Substitutions in a nanobody designed against a PepSY domain protein

The target was a PepSY domain-containing protein from Xanthomonadaceae.

Target sequence: MKSLCAGAALGLAVAAAPAAADPSNKWRIEISSDADSAGTIVFELLPVGGEPIAVAVQVPDETDENDVADLIRDTMEAQLAGRYSVEVDDGEDVLVKKLDGAADFDLRVRESTVADLGINLDRE

Starting nanobody, numbered sequentially along the chain: QVQLQESGGGLVQAGGSLRLSCAASGSVSSIFLMGWYRQAPGKEREFVAAIFSNGRILYADSVKGRFTISRDNAKNTVYLQMNSLKPEDTAVYYCAVKLRGSSGLHYWGQGTQVTVSS

Structure prediction before any mutation:
Amino acid sequence: MKSLCAGAALGLAVAAAPAAADPSNKWRIEISSDADSAGTIVFELLPVGGEPIAVAVQVPDETDENDVADLIRDTMEAQLAGRYSVEVDDGEDVLVKKLDGAADFDLRVRESTVADLGINLDRE
Amino acid sequence: QVQLQESGGGLVQAGGSLRLSCAASGSVSSIFLMGWYRQAPGKEREFVAAIFSNGRILYADSVKGRFTISRDNAKNTVYLQMNSLKPEDTAVYYCAVKLRGSSGLHYWGQGTQVTVSS
């Protein structure tokens, strides 16, 4: 009979924000590897003075890095329409830029279940 | 320029169905994304569903399983079939279109009211 390892990982999510990124008008998401498993990447966009926006990107197994970038672009563009522009740069990079009237924002990867996927976020 | 005409809104009882249509005209040859968004009184506009030129479809979690987006490419028209409607679905529904290469700009319709009574 299996005991619970239920300890439910709960406390672990806590470490997520000791050094939150500074808000910016533009962020770059770099994908540096293929997805080796299906999974979900959850980005969190936090406008200054606003509510967090979670964007969950569903990634199929064996998705190459350019296609991961396309999935991220497509999902964010749909969900952030009217407030942010999102485009792919250089095939595997995604640029997220605020539009006029939108606030500067923080961006982070809140969680990812995609195995071996390299993701890096840079302010620009 | 792209012009969008929504139709199909109305008043319906909870549990009922409506089908929204959005016809795009004008410079439609480079449409990348067509989608539906909604705004309830006192709330921010929120994403409902989108269909991309490559056929990929996205739904907001709150409507998944109840709403279906589809497209007629010959007519440049997107549809939103809304089933199992709830009072919480009451909102003005907007159609939006993005053309390839535009910098975050979307063309928006004027909206159609959907009211779901309990």

Every structure and every effect on binding described here came from computation, and none was measured.

The first step combined F32L in CDR1 with K98L in CDR3. Bearing these substitutions, the binder was predicted to bind much less strongly than the starting design. Its Phe32 had rested against Asp74 on a target helix, while Lys98 had packed against Glu77 of that helix and formed a salt bridge with it. Leucine has neither the broad ring of the first nor the charge of the second, so either loss could have mattered. The variant gave no reliable pose to inspect.

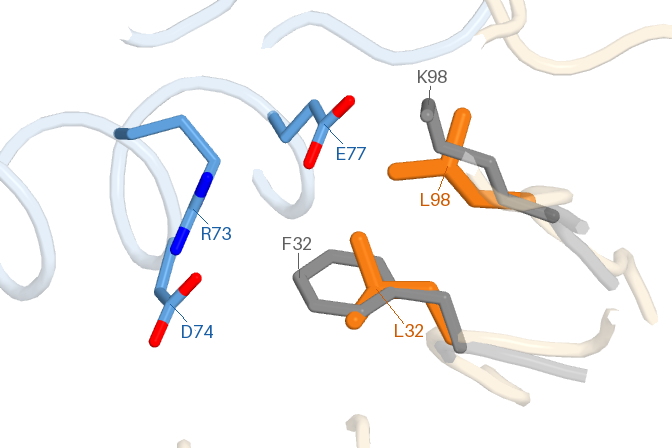
F32L and K98L near target Arg73, Asp74 and Glu77, with the variant laid onto the earlier pose, old side chains in gray, new ones in orange and target residues in blue. Dashes in these pictures mark polar contacts in a single prediction; a bond that most other predictions lack is treated as absent in the text.

The second step tried K98Y and G104R, both in CDR3. On this prediction, the pair would make binding far weaker. Tyrosine could not reproduce the salt bridge from Lys98 to the target's Glu77. Gly104 had only grazed the target's Tyr84, Ser85 and Leu99, and a long arginine may have crowded that spot or restricted the loop. With no dependable model of the complex, both explanations remained guesses.

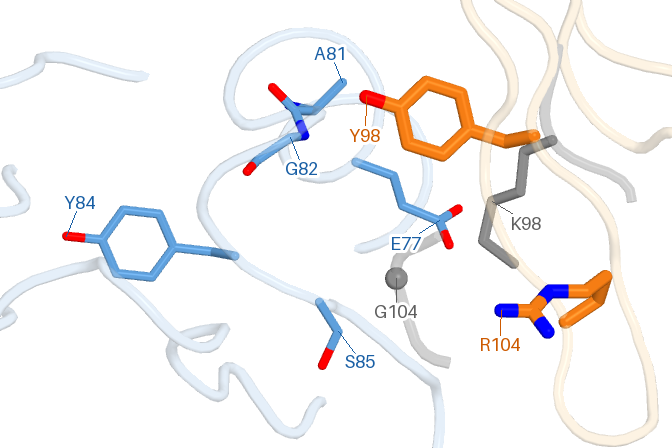
K98Y and G104R laid onto the earlier pose, with target Glu77, Ala81, Gly82, Tyr84 and Ser85.

Next, F52V in CDR2 was evaluated alone, and the computed call was strongly unfavorable. The binder's Phe52 had lain against the target's Asp74, and the valine variant could not be placed with confidence. Valine is hydrophobic too, but short and branched, which suggested that the reach and flat face of the ring were what suited this part of the helix.

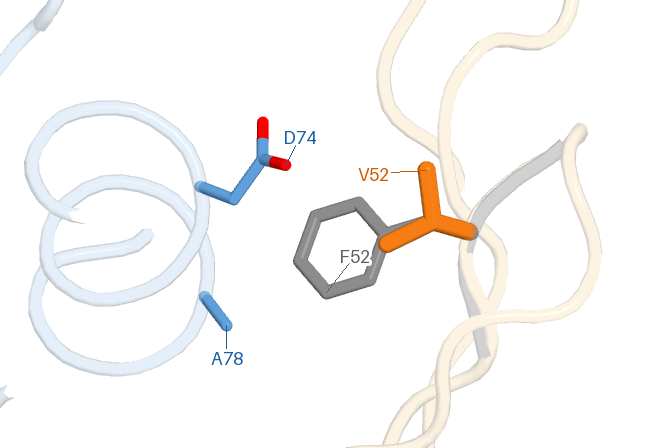
F52V laid onto the earlier pose, beside target Asp74 and Ala78.

The F32Y and K98G variant was set against the best design so far, still the starting one, and its predicted binding was about the same. Tyr32 kept the packing on the target's Asp74 and added a hydrogen bond to Glu77, while Gly98 made no lasting contact in place of the lysine's salt bridge. Elsewhere in CDR3, the Gly104 backbone also hydrogen-bonded to Glu77, and Leu105 replaced His106 against the target's Ala81. New partners for Glu77 may have offset the missing charge. Neither substitution was kept from this step.

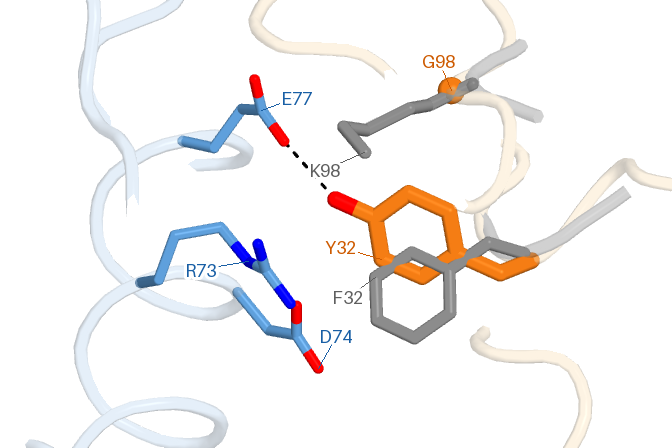
F32Y and K98G near target Arg73, Asp74 and Glu77, with the old binder laid onto the new pose.

Once F52L in CDR2 and S103N in CDR3 were in the sequence, affinity was expected to be lower. Leucine removed the ring that had covered the target's Asp74, and asparagine enlarged a serine that had only brushed Ser85 on a target strand. No trustworthy pose emerged. The result agreed with a preference for a ring at position 52, although the asparagine could have contributed.

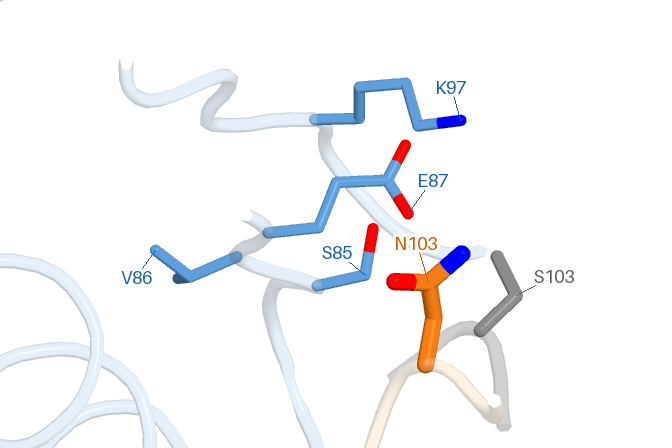
S103N laid onto the earlier pose, with target Ser85, Val86, Glu87 and Lys97.

Bearing A50T in CDR2 and S103T in CDR3, the binder was predicted to bind much more weakly. Ala50 had made only slight contact with the target's Ala78, as had Ser103 with Ser85. Threonine adds a branch close to the backbone, which could have been awkward at either site. The variant had no convincing bound arrangement, and the faint original contacts did not explain so large a drop.

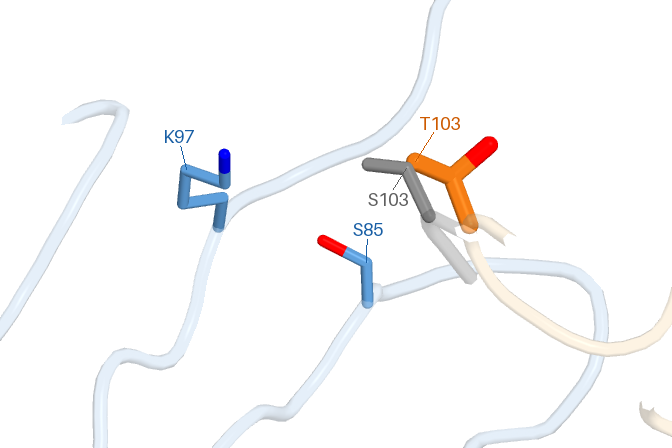
S103T laid onto the earlier pose, near target Ser85 and Lys97.

The following step was L58S in CDR2, which by the calculation would make binding far weaker. The binder's Leu58 had packed against Thr75 of the target helix. A small polar serine offers little to cover the methyl group of a threonine, so lost hydrophobic packing was the likely cause, though the variant yielded no firm pose to confirm it.

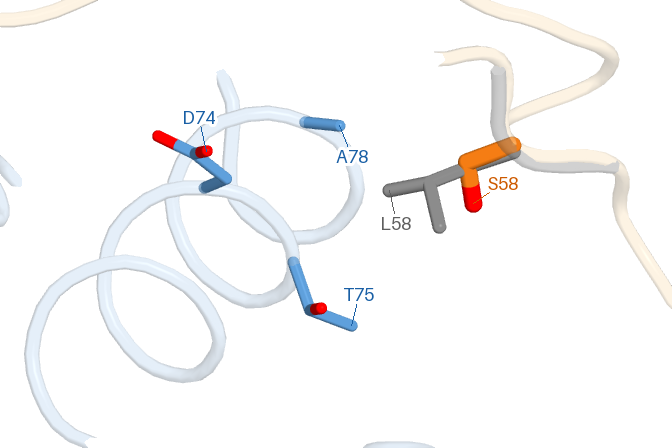
L58S laid onto the earlier pose, with target Asp74, Thr75 and Ala78.

R56V, also in CDR2, was evaluated next, and the predicted effect was strongly unfavorable. Arg56 had done two jobs, packing against the target's Leu71 and forming a salt bridge with Asp74. Arginine suits such a mixed patch because it carries a positive tip on a long, partly nonpolar stem. Valine lacks both the length and the charge, which probably explained why the complex could no longer be modelled reliably.

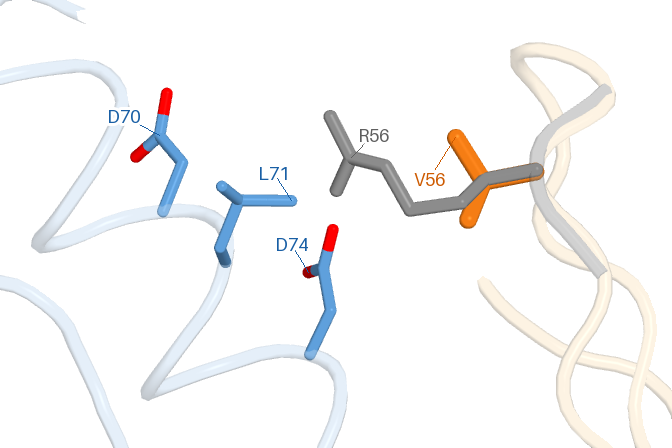
R56V laid onto the earlier pose, near target Asp70, Leu71 and Asp74.

The A50W variant was compared with the best design so far, and its computed binding was far inferior. The light touch of the binder's Ala50 on the target's Ala78 might have suggested room to fill, but the tryptophan variant found no credible pose. Together with the threonine result, this pointed to a tight space that could not take a larger side chain.

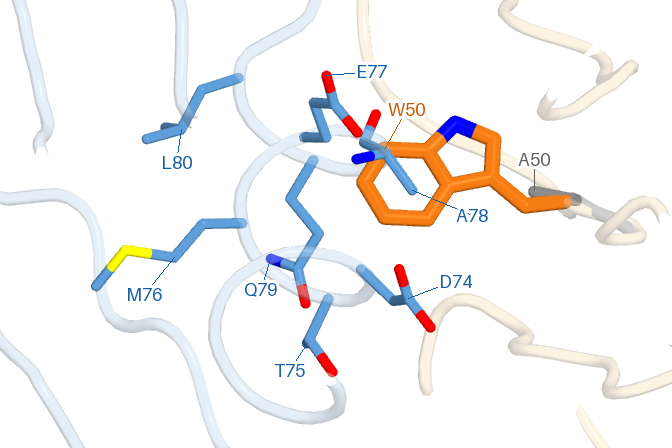
A50W laid onto the earlier pose, with target residues Asp74 through Leu80.

With F52Y and L58N together in CDR2, predicted affinity was much lower. Phe52 and Leu58 had covered the target's Asp74 and Thr75, and both replacements brought polar groups to that surface. The bound position became uncertain. Asparagine at 58 echoed the earlier serine and might have been enough to explain the result, so this step could not show whether tyrosine was acceptable at 52.

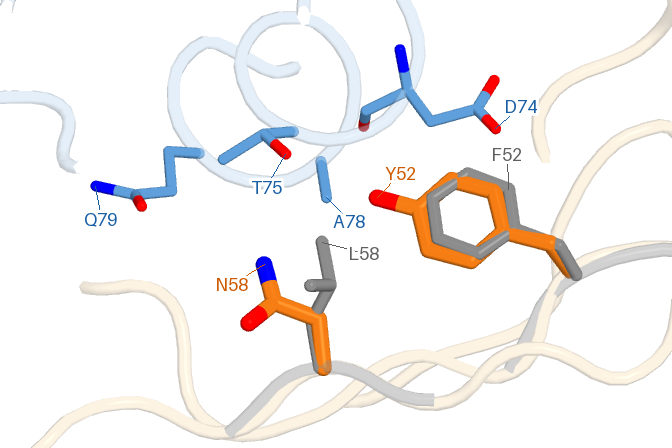
F52Y and L58N laid onto the earlier pose, with target Asp74, Thr75, Ala78 and Gln79.

Bearing F32Y in CDR1 and S103P in CDR3, the binder was predicted to bind much more strongly. Where Phe32 had simply packed on the target's Asp74, Tyr32 hydrogen-bonded to Arg73 and Asp74, a natural role for a hydroxyl that can both donate and accept. Pro103 packed against Glu87 on the target strand, whereas serine had hardly touched Ser85. The target's Glu77 also gained hydrogen bonds, one from the binder's Gly104 backbone and one from His106 to its own backbone. Proline may have steadied the loop in a useful shape, but the credit could not be divided between the substitutions. Both were carried forward in the new best design so far.

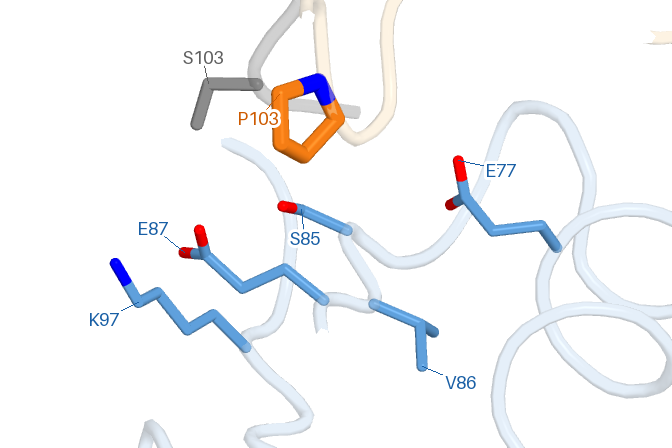
S103P with target Glu77, Ser85, Val86, Glu87 and Lys97.

From that design, the next step tried P103S and G104Y in CDR3. On this prediction, they would make binding far weaker. The restored Ser103 hydrogen-bonded to the target's Glu87 instead of packing on it, and Tyr104 lay against Ser85. However, the backbone hydrogen bond from position 104 to Glu77 disappeared, as did the one from His106. The loop seemed to have traded its hold on the helix for less useful strand contacts, whether through losing the proline, the glycine or both.

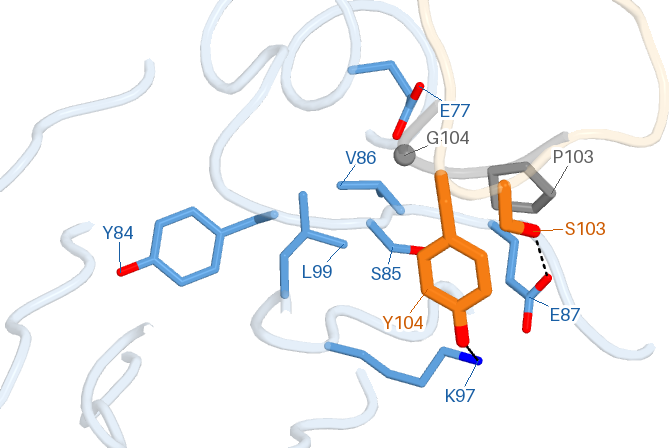
P103S and G104Y with target Glu77, Tyr84, Ser85, Val86, Glu87, Lys97 and Leu99.

L58P in CDR2 and P103L in CDR3 were evaluated together, and the computed call was strongly unfavorable. They replaced the leucine that had packed on the target's Thr75 and the proline that had packed on Glu87, and no reliable pose remained. Proline at 58 would remove a backbone hydrogen-bond donor and might distort the binder, while leucine at 103 would loosen the loop. Either could have been responsible.

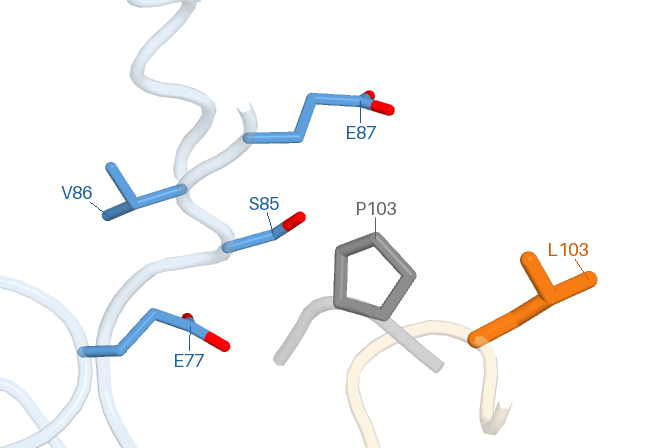
P103L laid onto the earlier pose, with target Glu77, Ser85, Val86 and Glu87.

The H106W variant, changed in CDR3, was set against the best design so far, and its predicted binding was superior. His106 had packed on the target's Ala81 and hydrogen-bonded to the Glu77 backbone. Trp106 gave up that bond but spread over Glu77, Ala81 and Gly82, where the small residues of the target loop plausibly left room for a broad ring. The binder's Tyr32 gained packing on Glu77, and Ser102 gained a hydrogen bond to Glu87. The improvement came despite losing the Pro103 packing, the Gly104 backbone bond and a salt bridge from framework Glu44 to the target's Arg83. H106W was kept.

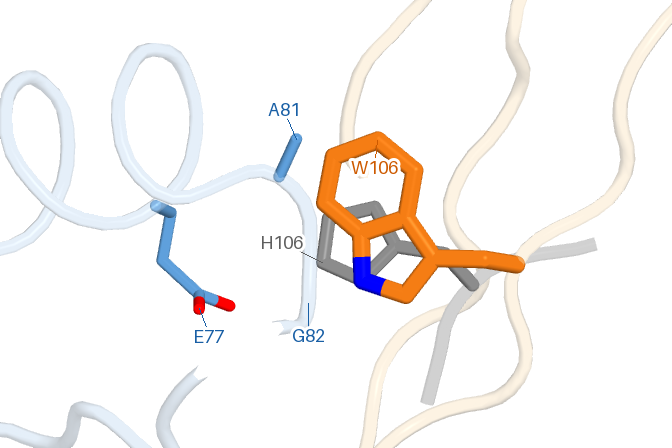
H106W with target Glu77, Ala81 and Gly82.

Once K98N was added to that design's CDR3, affinity was predicted to be lower. Asn98 still reached the target's Glu77, but with a neutral hydrogen bond in place of the lysine's packing and salt bridge. New packing from the binder's Leu33 onto the target's Ala78 did not make up the difference. This single substitution suggested that lysine's length and charge were useful here, even though glycine had been tolerated alongside F32Y in an earlier design. Lys98 stayed.

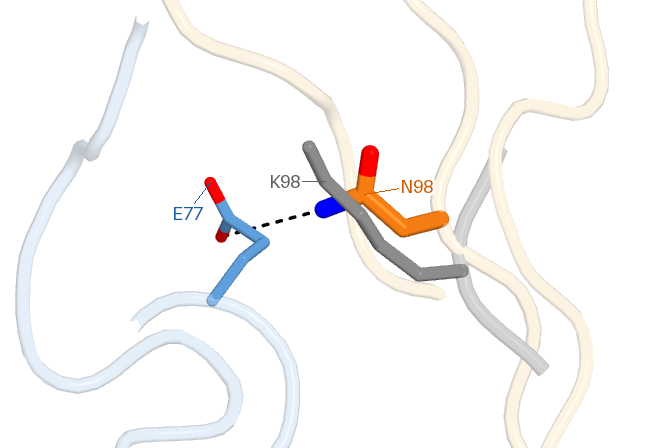
K98N beside target Glu77.

The best design overall carried F32Y, S103P and H106W. It was predicted to bind far better than the starting nanobody, and its interface was modelled with confidence.

Final sequence: QVQLQESGGGLVQAGGSLRLSCAASGSVSSIYLMGWYRQAPGKEREFVAAIFSNGRILYADSVKGRFTISRDNAKNTVYLQMNSLKPEDTAVYYCAVKLRGSPGLWYWGQGTQVTVSS

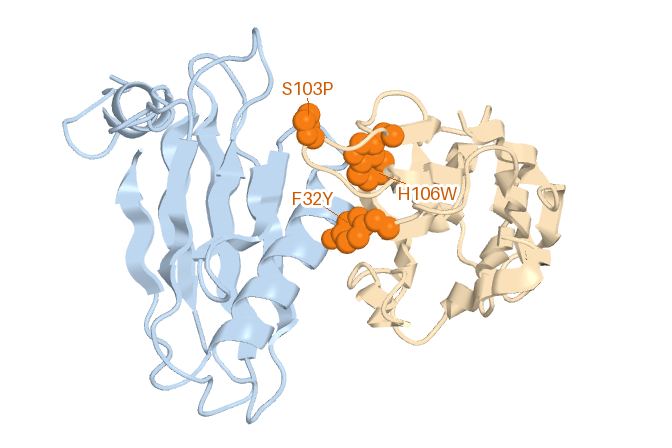
The whole final complex, with the target in pale blue, the binder in pale orange and the side chains that differ from the start as orange spheres.

For this target, the predictions favored covering the helix from Leu71 to Gln79 with a mix of positive charge and close packing. On the binder, that meant Arg56 for the target's Asp74 and Leu71, Lys98 for Glu77, a phenylalanine ring at 52 over Asp74 and hydrophobic Leu58 against Thr75. Framework Tyr37, Phe47 and Trp108 covered the patch formed by the target's Ala78, Gln79 and Ala81, though they were never varied. A large aromatic at binder position 106 was favored over the target's Ala81 and Gly82. Tyr32, hydrogen-bonding to the target's Arg73 and Asp74, and Pro103, near its strand, were favored as a pair.

The predictions argued against shortening the binder's side chains at 52, 56 and 58, enlarging Ala50, or removing the charge at 98 without compensation. Bulky residues at 104 appeared only in variants predicted to bind much more weakly, always with a second substitution, so glycine remained the safer choice there.